Questions on a Nanobody Binding Surface: The Calponin-Homology Domain of a Hexacorallian Protein

How does a small antibody domain hold a surface that is partly oily and partly charged? That is the problem posed by this site on a calponin-homology (CH) domain-containing protein from Hexacorallia, the group that includes stony corals and sea anemones. Helices and loops meet here, and exposed nonpolar side chains lie close to acidic and basic ones. A binder has to cover the greasy parts with greasy side chains, yet still satisfy the charges and the polar backbone nearby. CH domains are best known from proteins that bind actin.

The binder is a nanobody, a single antibody domain that makes contact through three loops, CDR1, CDR2 and CDR3, and sometimes through its framework. Every structure and every verdict below comes from computation; nothing here has been measured at the bench. Residues are numbered straight along each chain as shown, not by an antibody scheme.

Target sequence: MAFRPFHPSAADSKGKMASKWDKETARDICAWIQRATGESVPSDDPTSFAETLNDGQTLCKLANQIKPGAIKKINKMKMPFHKMENIGWFSDFLREYGVQAEYIFVTVDLYEKQNVPQVLIALKWLKIESEKKGVKL

Starting nanobody: DVQLQASGGGSVQAGGSLRLSCVASQNTSNFALLGWYRQVPGSQRERVALILGSIPYYAGSVEGRFTISRDNAKNSIYLQMNNLKPEDSAVYYCRAEVKLAYWGQGTQVTVSS

In silico complex, binder last:
């Protein structure tokens, strides 16, 4: 928060979301996700990025690659309740693993695409924190 | 920061009912996601019910028995739990999302057979 003095509301347009999309970070993070989980995630467009991650399954797999057993079960059903539960478990894992609160996202940032750049920021800092802890993926 | 205060837990016989309450320190009309979770020792917290906007969703294990609701005039969310079973015994936590997720302190529910 201290390093981002402007915080656009969740209702701010897709134009502001697209202007925040760091394609170079997204390519690095999507490559990292693929190495860890085997899942391909599009990197050039925040909407396609969010849609691919929308059910939270890939994110929960990533968490378990970083810390085995971190998420004890991953919902496989594609109903909204199950998707939001997976996302919430991953978001909680971020805080528990040591990602600072200002870099964490909440469920609606991903599930409703209210702040997809924040999801990318969270994954960047998760990668940084995992590397500090000696995790090699 | 949002503070959440959970209450309404207790002991009840199987088949009984309890109503959990969670009072927020701030206006609940701005919360995008509100929910109730439960946890038994050694297990991951599991989501029991949530409200996304005005739409409630339930875990399959509680659907038809539990009802989540909210009263913005009282800055509160509720979980009405009917037909309770021993497997519903847990610490129940409310959770709210604004910019961050916020948790209540938990309230114990014990269901005896």
């Amino acid at each position: 928060m201290a390093f981002r003095p402007f915080h656009p509301s969740a209702a701010d347009s897709k134009g502001k979301m697209a202007s925040k999309w760091d394609k170079e970070t997204a390519r690095d993070i999507c490559a990292w996700i693929q190495r860890a989980t085997g899942e391909s995630v599009p990197s050039d467009d925040p909407t396609s990025f969010a849609e691919t991650l929308n059910d939270g399954q890939t994110l929960c797999k990533l968490a378990n690659q970083i810390k085995p057993g971190a998420i004890k079960k991953i919902n496989k059903m594609k109903m909204p309740f199950h998707k939001m539960e997976n996302i919430g478990w991953f978001s909680d894992f971020l805080r528990e693993y040591g990602v600072q609160a200002e870099y964490i996202f909440v469920t609606v940032d991903l599930y409703e695409k209210q702040n997809v750049p924040q999801v990318l920021i969270a994954l960047k800092w998760l990668k940084i924190e995992s590397e500090k802890k000696g995790v090699k993926l | 920061d949002v503070q959440l205060q959970a209450s309404g837990g207790g002991s009840v016989q199987a088949g009984g009912s309890l109503r959990l309450s969670c009072v927020a320190s701030q206006n609940t009309s701005n919360f995008a996601l509100l929910g109730w979770y439960r946890q038994v020792p050694g297990s991951q917290r599991e989501r029991v019910a949530l409200i996304l906007g005005s739409i409630p969703y339930y875990a399959g294990s509680v659907e038809g028995r539990f009802t989540i609701s909210r009263d913005n005039a009282k800055n509160s969310i509720y979980l009405q739990m009917n037909n309770l079973k021993p497997e519903d015994s847990a610490v129940y936590y409310c959770r709210a999302e604004v910019k961050l997720a916020y948790w209540g302190q938990g309230t114990q529910v014990t269901v005896s057979s």

On the target, Phe81, Met84 and Trp89 supply much of the nonpolar helical surface. Asp92 and Glu112 bring negative charge, Arg95 brings positive charge, and a loop containing Ile104 and Val106 borders the helices. Both chains happen to have an Arg95 and an Ala101, so the owner is always stated. The starting design is the first template, and each design below is compared with the template of its moment.

Q: The first design carries one substitution in CDR3, E97K, which replaces an acidic side chain with a basic one. How does it compare with the template?

A: It is predicted to be strongly deleterious, so the template stays as it is. In the template, the binder's Glu97 lies against target Val106 and Thr107 and hydrogen-bonds to both the backbone and the side chain of Thr107. With Lys97, the model no longer places the complex reliably, and no replacement contacts can be read. The reversed charge probably cannot stand in for the acid in this bonding.

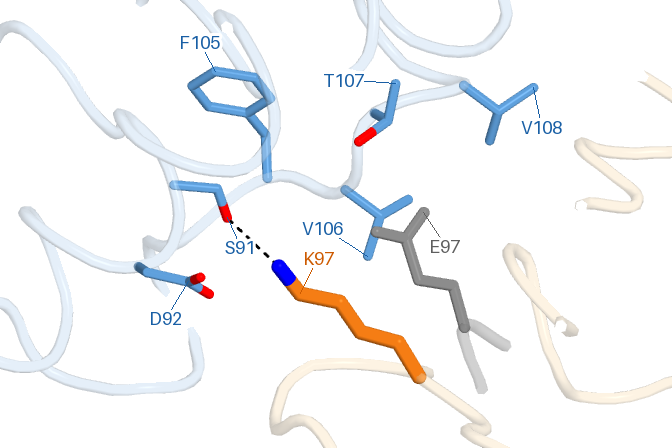
Close-up of E97K, with the old side chain gray, the new one orange and target residues, including Val106 and Thr107, blue. Each close-up shows one of several predicted models, with close polar atoms joined by dashes; the text goes by what most predictions agree on, which may be fewer bonds.

Q: Two substitutions come together next: Y58M in CDR2 and A101D in CDR3. What happens to computed binding?

A: It goes down, and the template is kept. Before the change, the binder's Tyr58 only grazes target Phe81, while the binder's Ala101 lightly meets target Arg95 and Val106. Neither new side chain is given a dependable position. An acid near a target arginine might look attractive, but the prediction does not reward it here; one possible reason is that Asp is larger than Ala. The pair cannot show which substitution does the harm.

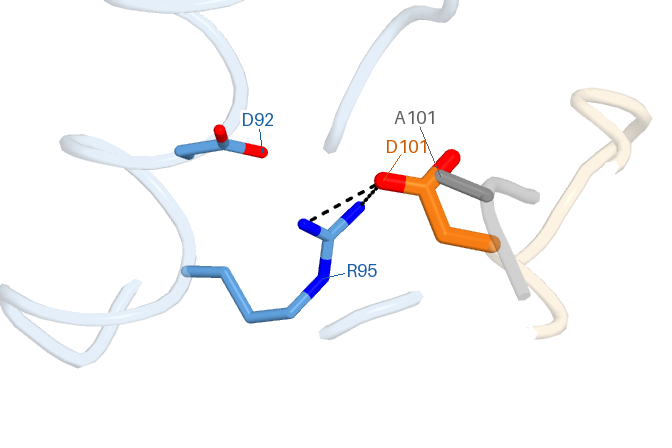
Close-up of A101D, showing target residues Asp92 and Arg95.

Q: A101E now stands alone, placing a longer acidic side chain at that CDR3 position. Is it an improvement on the template?

A: No, it is predicted to be strongly deleterious, and the template does not change. The binder's Ala101 has only slight contact with target Arg95 and Val106, and the model finds no trustworthy placement once Glu is there. Opposite charges alone evidently do not secure a predicted gain. The added bulk may be what this position resists.

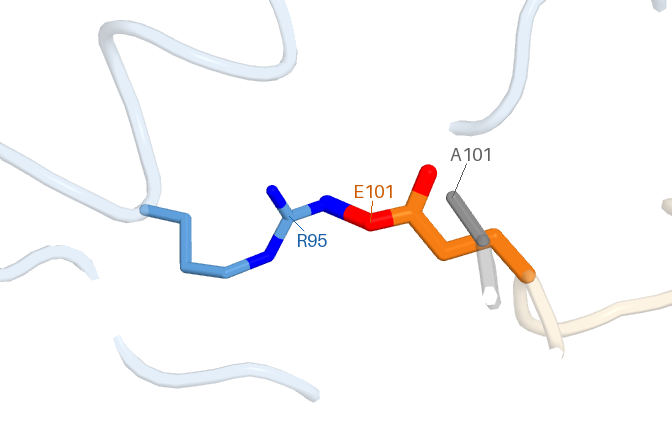
Close-up of A101E, showing target residue Arg95.

Q: K99R, also in CDR3, exchanges one positively charged side chain for another. Which way does the prediction move?

A: Hardly at all: the substitution is predicted to be neutral, and the template keeps Lys99. That lysine merely brushes target Val106. Arg99 is equally light in its touch, though it reaches target Ala101 and Glu102 as well as Val106. The retained positive charge and the weak contacts on both sides plausibly account for the small effect.

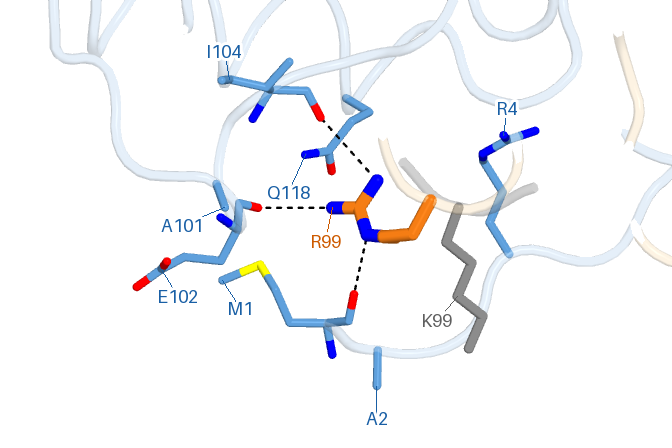
Close-up of K99R, showing target residues including Ala101, Glu102 and Ile104.

Q: In CDR2, L52A trims a sizeable nonpolar side chain to a small one. What does this do?

A: Computed binding goes down sharply, and Leu52 stays in the template. It rests against target Met84, Tyr111 and Glu112, spanning both nonpolar and polar neighbors. After the trim, the pose is too uncertain to yield contacts. Alanine is still nonpolar, so the likely loss is size: it has too little surface to cover the same neighbors.

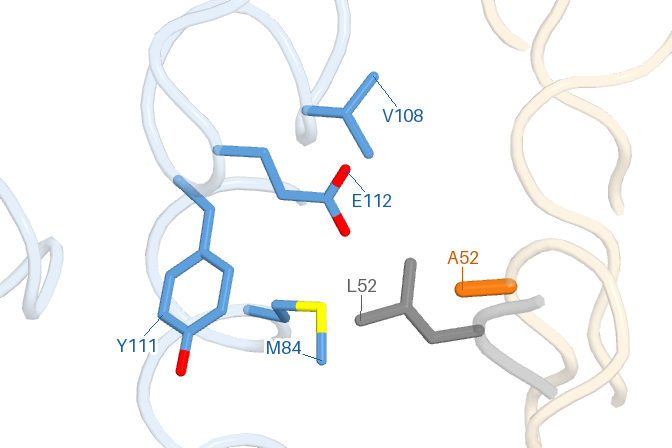
Close-up of L52A, showing target residues Met84, Val108, Tyr111 and Glu112.

Q: L50Y puts an aromatic ring with a hydroxyl group at another CDR2 position. Does the ring help?

A: The substitution is predicted to be deleterious, so the template retains Leu50. Leucine lies against target Phe81 and Met84, a thoroughly greasy pairing. Tyr50 cannot be placed with confidence. Aromatic character is evidently not enough by itself; the larger, more polar side chain may fit this nonpolar spot poorly.

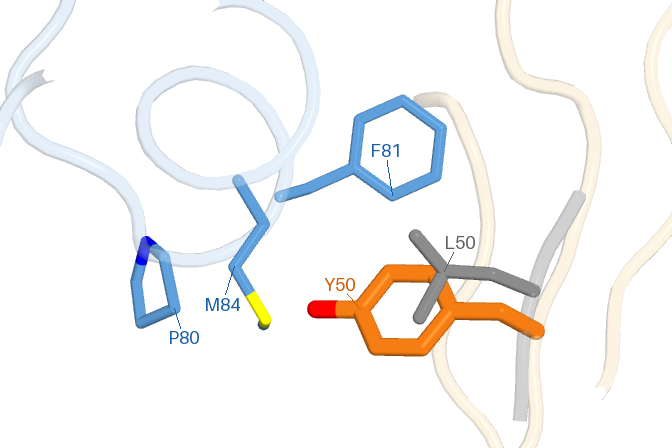
Close-up of L50Y, showing target residues Pro80, Phe81 and Met84.

Q: Two neighboring CDR1 positions change at once through A32D and L33I. One introduces a negative charge, and the other rearranges a nonpolar side chain of the same size. What is the result?

A: This design is predicted to be strongly deleterious, and neither substitution is carried forward. In the template, the binder's Ala32 sits against target Val108 and its Leu33 against target Thr107. Both contacts are lost from view because the new complex has no reliable arrangement. A charge facing nonpolar Val108 is a reasonable suspect, but L33I changes at the same time, so the blame cannot be assigned.

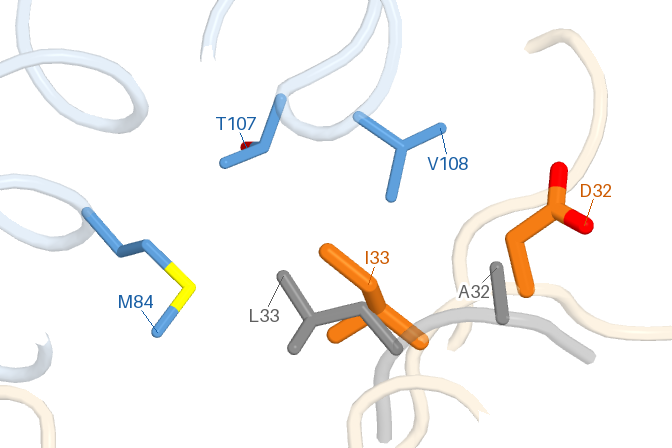
Close-up of A32D and L33I, showing target residues Met84, Thr107 and Val108.

Q: L33F in CDR1 is joined by L100Q in CDR3, giving one larger aromatic side chain and one polar one. How does the pair fare?

A: Computed binding goes down, leaving the template with both leucines. Leu33 contacts target Thr107, and the binder's Leu100 contacts target Ala101. Neither Phe33 nor Gln100 is modelled in a position that can be trusted. Putting a polar side chain against nonpolar Ala101 may cost something, as may the extra bulk at position 33, but this design does not separate the two.

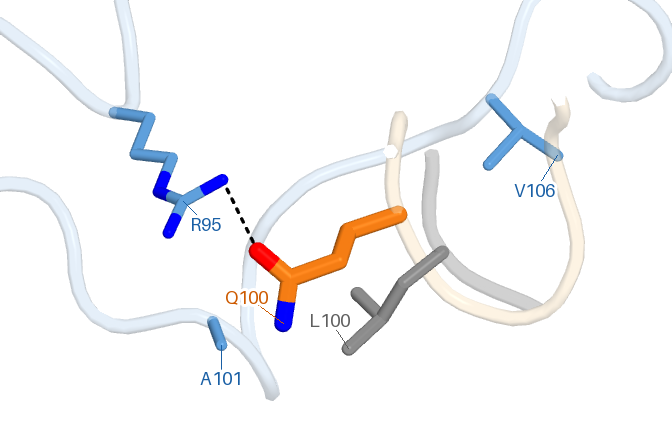
Close-up of L100Q, showing target residues Arg95, Ala101 and Val106.

Q: Position 50 in CDR2 comes up again, this time with L50R, a long and positively charged replacement. What is the verdict?

A: It is predicted to be strongly deleterious, and Leu50 remains. The leucine's contacts with target Phe81 and Met84 have no readable successor. Bringing a charge to a nonpolar patch is the likeliest fault. Like the tyrosine tried earlier, arginine is both larger and more polar than leucine.

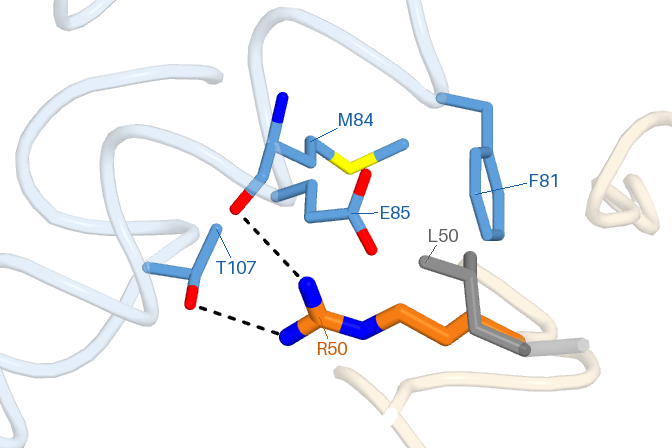
Close-up of L50R, showing target residues Phe81, Met84, Glu85 and Thr107.

Q: CDR2 now receives S54N together with Y57F, which removes a hydroxyl group but keeps the ring. Does the template change?

A: It does not, because the pair is predicted to be neutral. Position 54 has no lasting contact with the target before or after the substitution. At position 57, Phe lies against target Pro80, Phe81 and Met84, just as Tyr did. The hydroxyl seems to contribute little, assuming the two substitutions are not masking opposite effects.

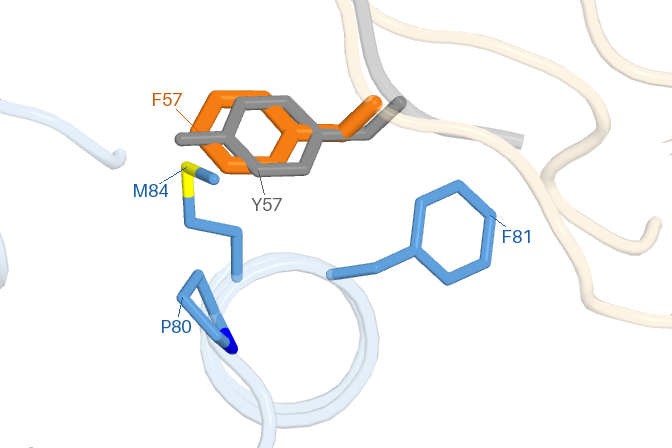
Close-up of Y57F, showing target residues Pro80, Phe81 and Met84.

Q: A101W places the largest natural side chain at a CDR3 position occupied by one of the smallest. What follows?

A: The substitution is predicted to be deleterious, and the binder keeps Ala101. Its faint contacts with target Arg95 and Val106 give way to a complex the model cannot settle. Asp, Glu and Trp differ in charge and aromaticity, but all are bigger than Ala. Limited room is therefore the simplest inference covering all three.

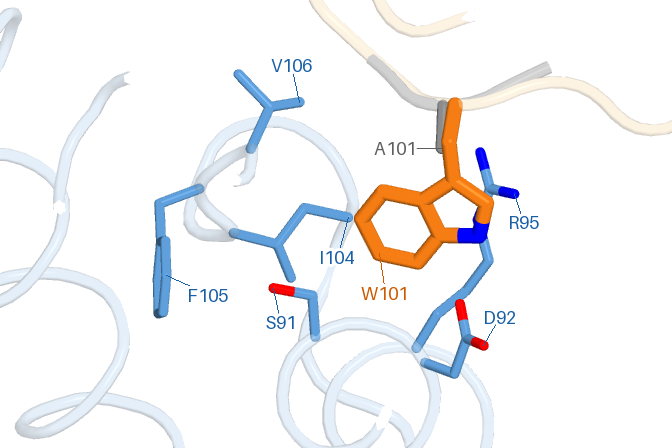
Close-up of A101W, showing target residues including Asp92, Arg95 and Val106.

Q: L100I, by itself in CDR3, trades one nonpolar side chain for another of equal size but different branching. Does this matter?

A: Yes: it is predicted to be beneficial, and the template now carries Ile100. Leu100 touches target Ala101, whereas Ile100 keeps that contact and also reaches target Ile104. The additional nonpolar contact offers a plausible reason for the gain, and with only one substitution present, the credit is clear.

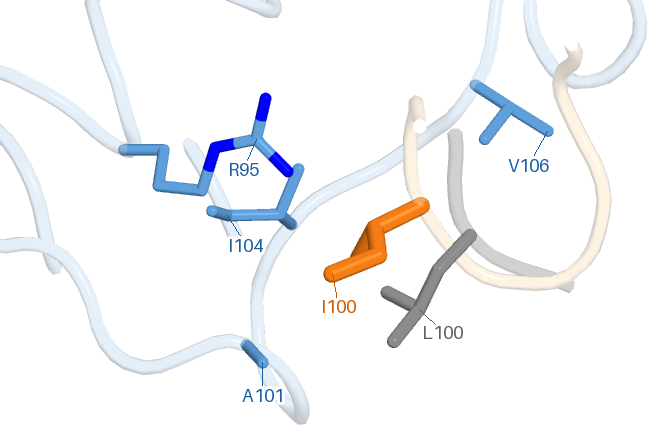
Close-up of L100I, showing target residues Arg95, Ala101, Ile104 and Val106.

Q: Starting from the template with Ile100, the next design combines Y57M in CDR2 with I100S in CDR3. What is predicted?

A: Computed binding goes down, so the template retains Tyr57 and Ile100. Met57 still covers target Pro80, Phe81 and Met84. Ser100, however, gives up the contacts with target Ala101 and Ile104 and merely skims Val106. The small, polar serine looks like the weaker partner, although the pair alone cannot prove it.

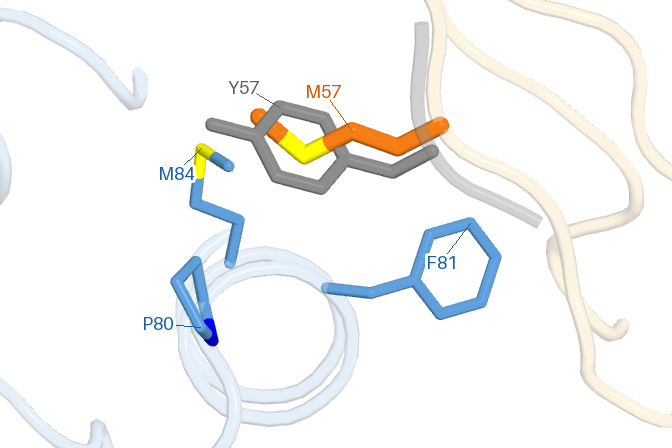
Close-up of Y57M, showing target residues Pro80, Phe81 and Met84.

Q: Y57M returns in different company, alongside A32T in CDR1, while Ile100 stays in place. How does this design compare?

A: It is predicted to be beneficial, and both substitutions join the template. Thr32 stays against target Val108 as Ala32 did, and Met57 holds the same three neighbors as Tyr57: target Pro80, Phe81 and Met84. Both replacements are uncharged and suit largely nonpolar surroundings. The listed contacts do not explain the improvement, and it belongs to the pair, not to either member.

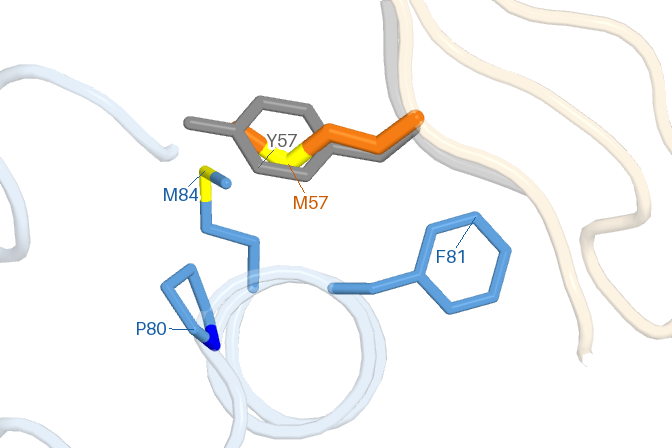
Close-up of Y57M, showing target residues Pro80, Phe81 and Met84.

Q: Two adjacent CDR2 positions are altered by Y58Q and A59G, against a template that now holds Thr32, Met57 and Ile100. What is the effect?

A: The pair is predicted to be neutral, and the template goes on unchanged. Gln58 grazes target Phe81 much as Tyr58 did. Gly59 has less contact with Phe81 than Ala59, which lay firmly against it. This small nonpolar contact may contribute little, unless the other substitution is compensating for its loss.

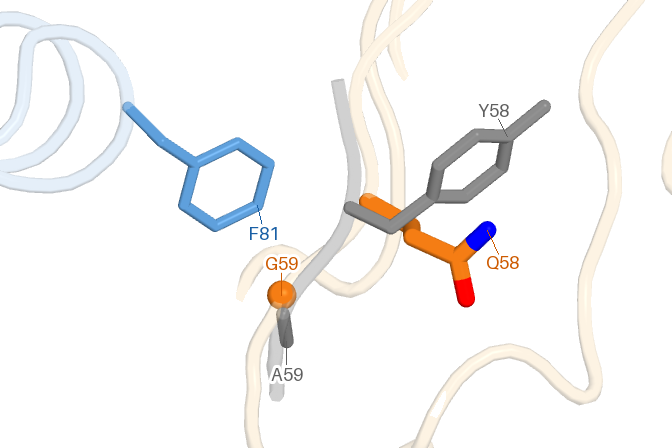
Close-up of Y58Q and A59G, showing target residue Phe81.

Q: V98L, a single substitution in CDR3, slightly enlarges a nonpolar side chain. What does the prediction say?

A: Computed binding goes up, and Leu98 enters the template. Both Val98 and Leu98 have only a marginal touch on target Val106. The contacts therefore do not account for the gain, and its cause stays open.

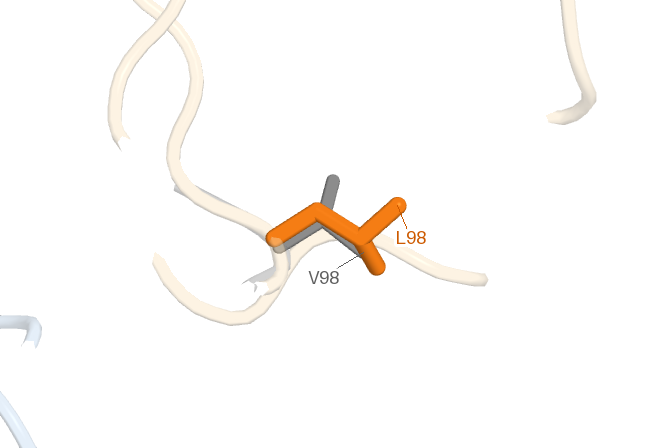
Close-up of V98L, with no target residue close enough to be drawn.

Q: K99R is tried again in CDR3, now on a template carrying Thr32, Met57, Leu98 and Ile100. Does the new setting alter its effect?

A: It is again predicted to be neutral, so Lys99 stays. The lysine lightly meets target Ile104 and Val106, while the modelled Arg99 hydrogen-bonds to the backbone of target Ala101 and Ile104. Those apparent extra bonds bring no computed advantage. Any benefit may be offset elsewhere, but the contacts do not show where.

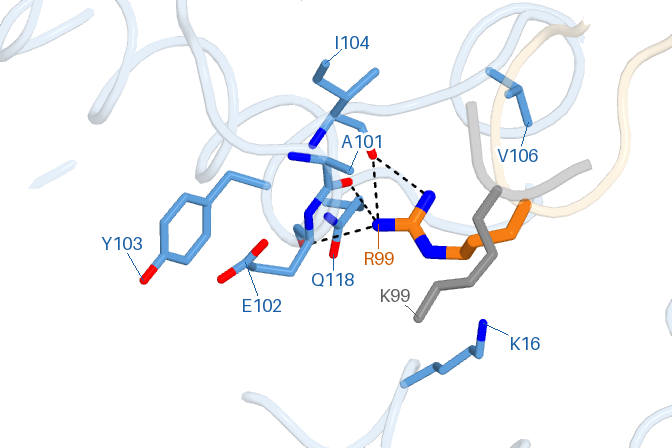
Close-up of K99R, showing target residues including Ala101, Glu102, Ile104 and Val106.

Q: Finally for CDR3, R95H and E97G replace two charged side chains in the same design. What becomes of the interface?

A: The pair is predicted to be strongly deleterious, and neither substitution is kept. The binder's Arg95 forms a salt bridge with target Asp92, and its Glu97 provides the contacts and hydrogen bonds at target Val106 and Thr107. No dependable complex remains to show what His95 and Gly97 do. Glycine has no side chain with which to replace glutamate's bonds, and histidine is usually a weaker positive partner than arginine, but the separate costs are unknown.

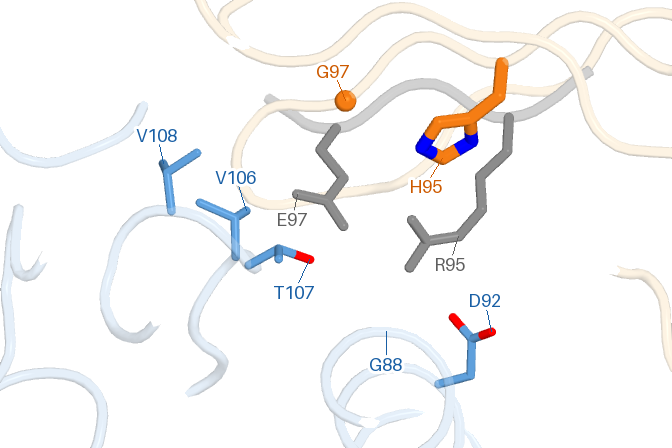
Close-up of R95H and E97G, showing target residues including Asp92, Val106 and Thr107.

The best design overall is the last template. It differs from the starting nanobody by A32T, Y57M, V98L and L100I, and its computed binding is far better than the start's.

Final nanobody: DVQLQASGGGSVQAGGSLRLSCVASQNTSNFTLLGWYRQVPGSQRERVALILGSIPMYAGSVEGRFTISRDNAKNSIYLQMNNLKPEDSAVYYCRAELKIAYWGQGTQVTVSS

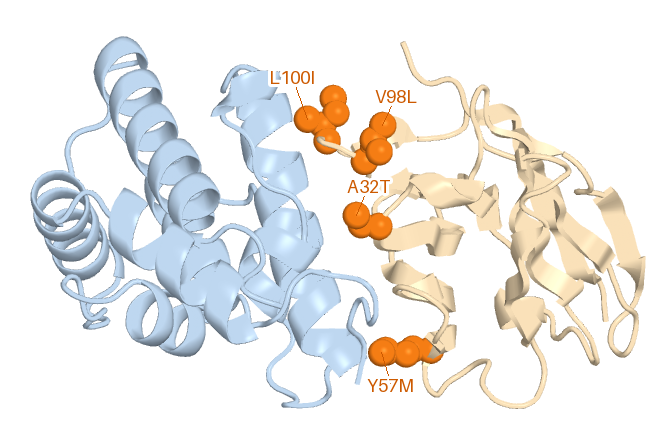
The whole final complex, with the target pale blue, the binder pale orange and the side chains that differ from the start shown as orange spheres.

What does this target want from a binder? In CDR2, the predictions favor nonpolar side chains with real bulk. Leu50 faces target Phe81, and Leu52 meets Met84 and Glu112. Tyrosine and arginine both fail at position 50, and alanine is too small at 52. Position 57 is more forgiving: Tyr, Phe and Met all keep the greasy contacts, although Met was tested only in pairs.

In CDR3, the predictions favor keeping Glu97 for its hydrogen bonds to target Thr107; lysine there is costly on its own. The binder's Arg95 matches target Asp92 in charge and is worth preserving, though its loss was seen only together with that of Glu97. Position 100 wants a nonpolar side chain, with isoleucine favored over leucine. Serine and glutamine appeared there only in failing pairs, so the case against polar side chains is suggestive. Position 98 favors leucine over valine for reasons the contacts do not reveal, position 99 accepts either lysine or arginine, and position 101 should stay small.

In CDR1, threonine at position 32 belongs to a successful pair and aspartate to a failed one, which hints that a small uncharged side chain suits target Val108. Leu33 is best left alone, since both of its replacements came in losing pairs. The framework also takes part: Gln44 hydrogen-bonds to the backbone of target Lys72 and Lys73, and Arg47 to that of Phe81. Neither was varied, so their importance is inferred from contacts alone. Overall, the predictions favor oily bulk over Phe81 and Met84, correctly matched charge near Asp92 and Thr107, and no added bulk at position 101.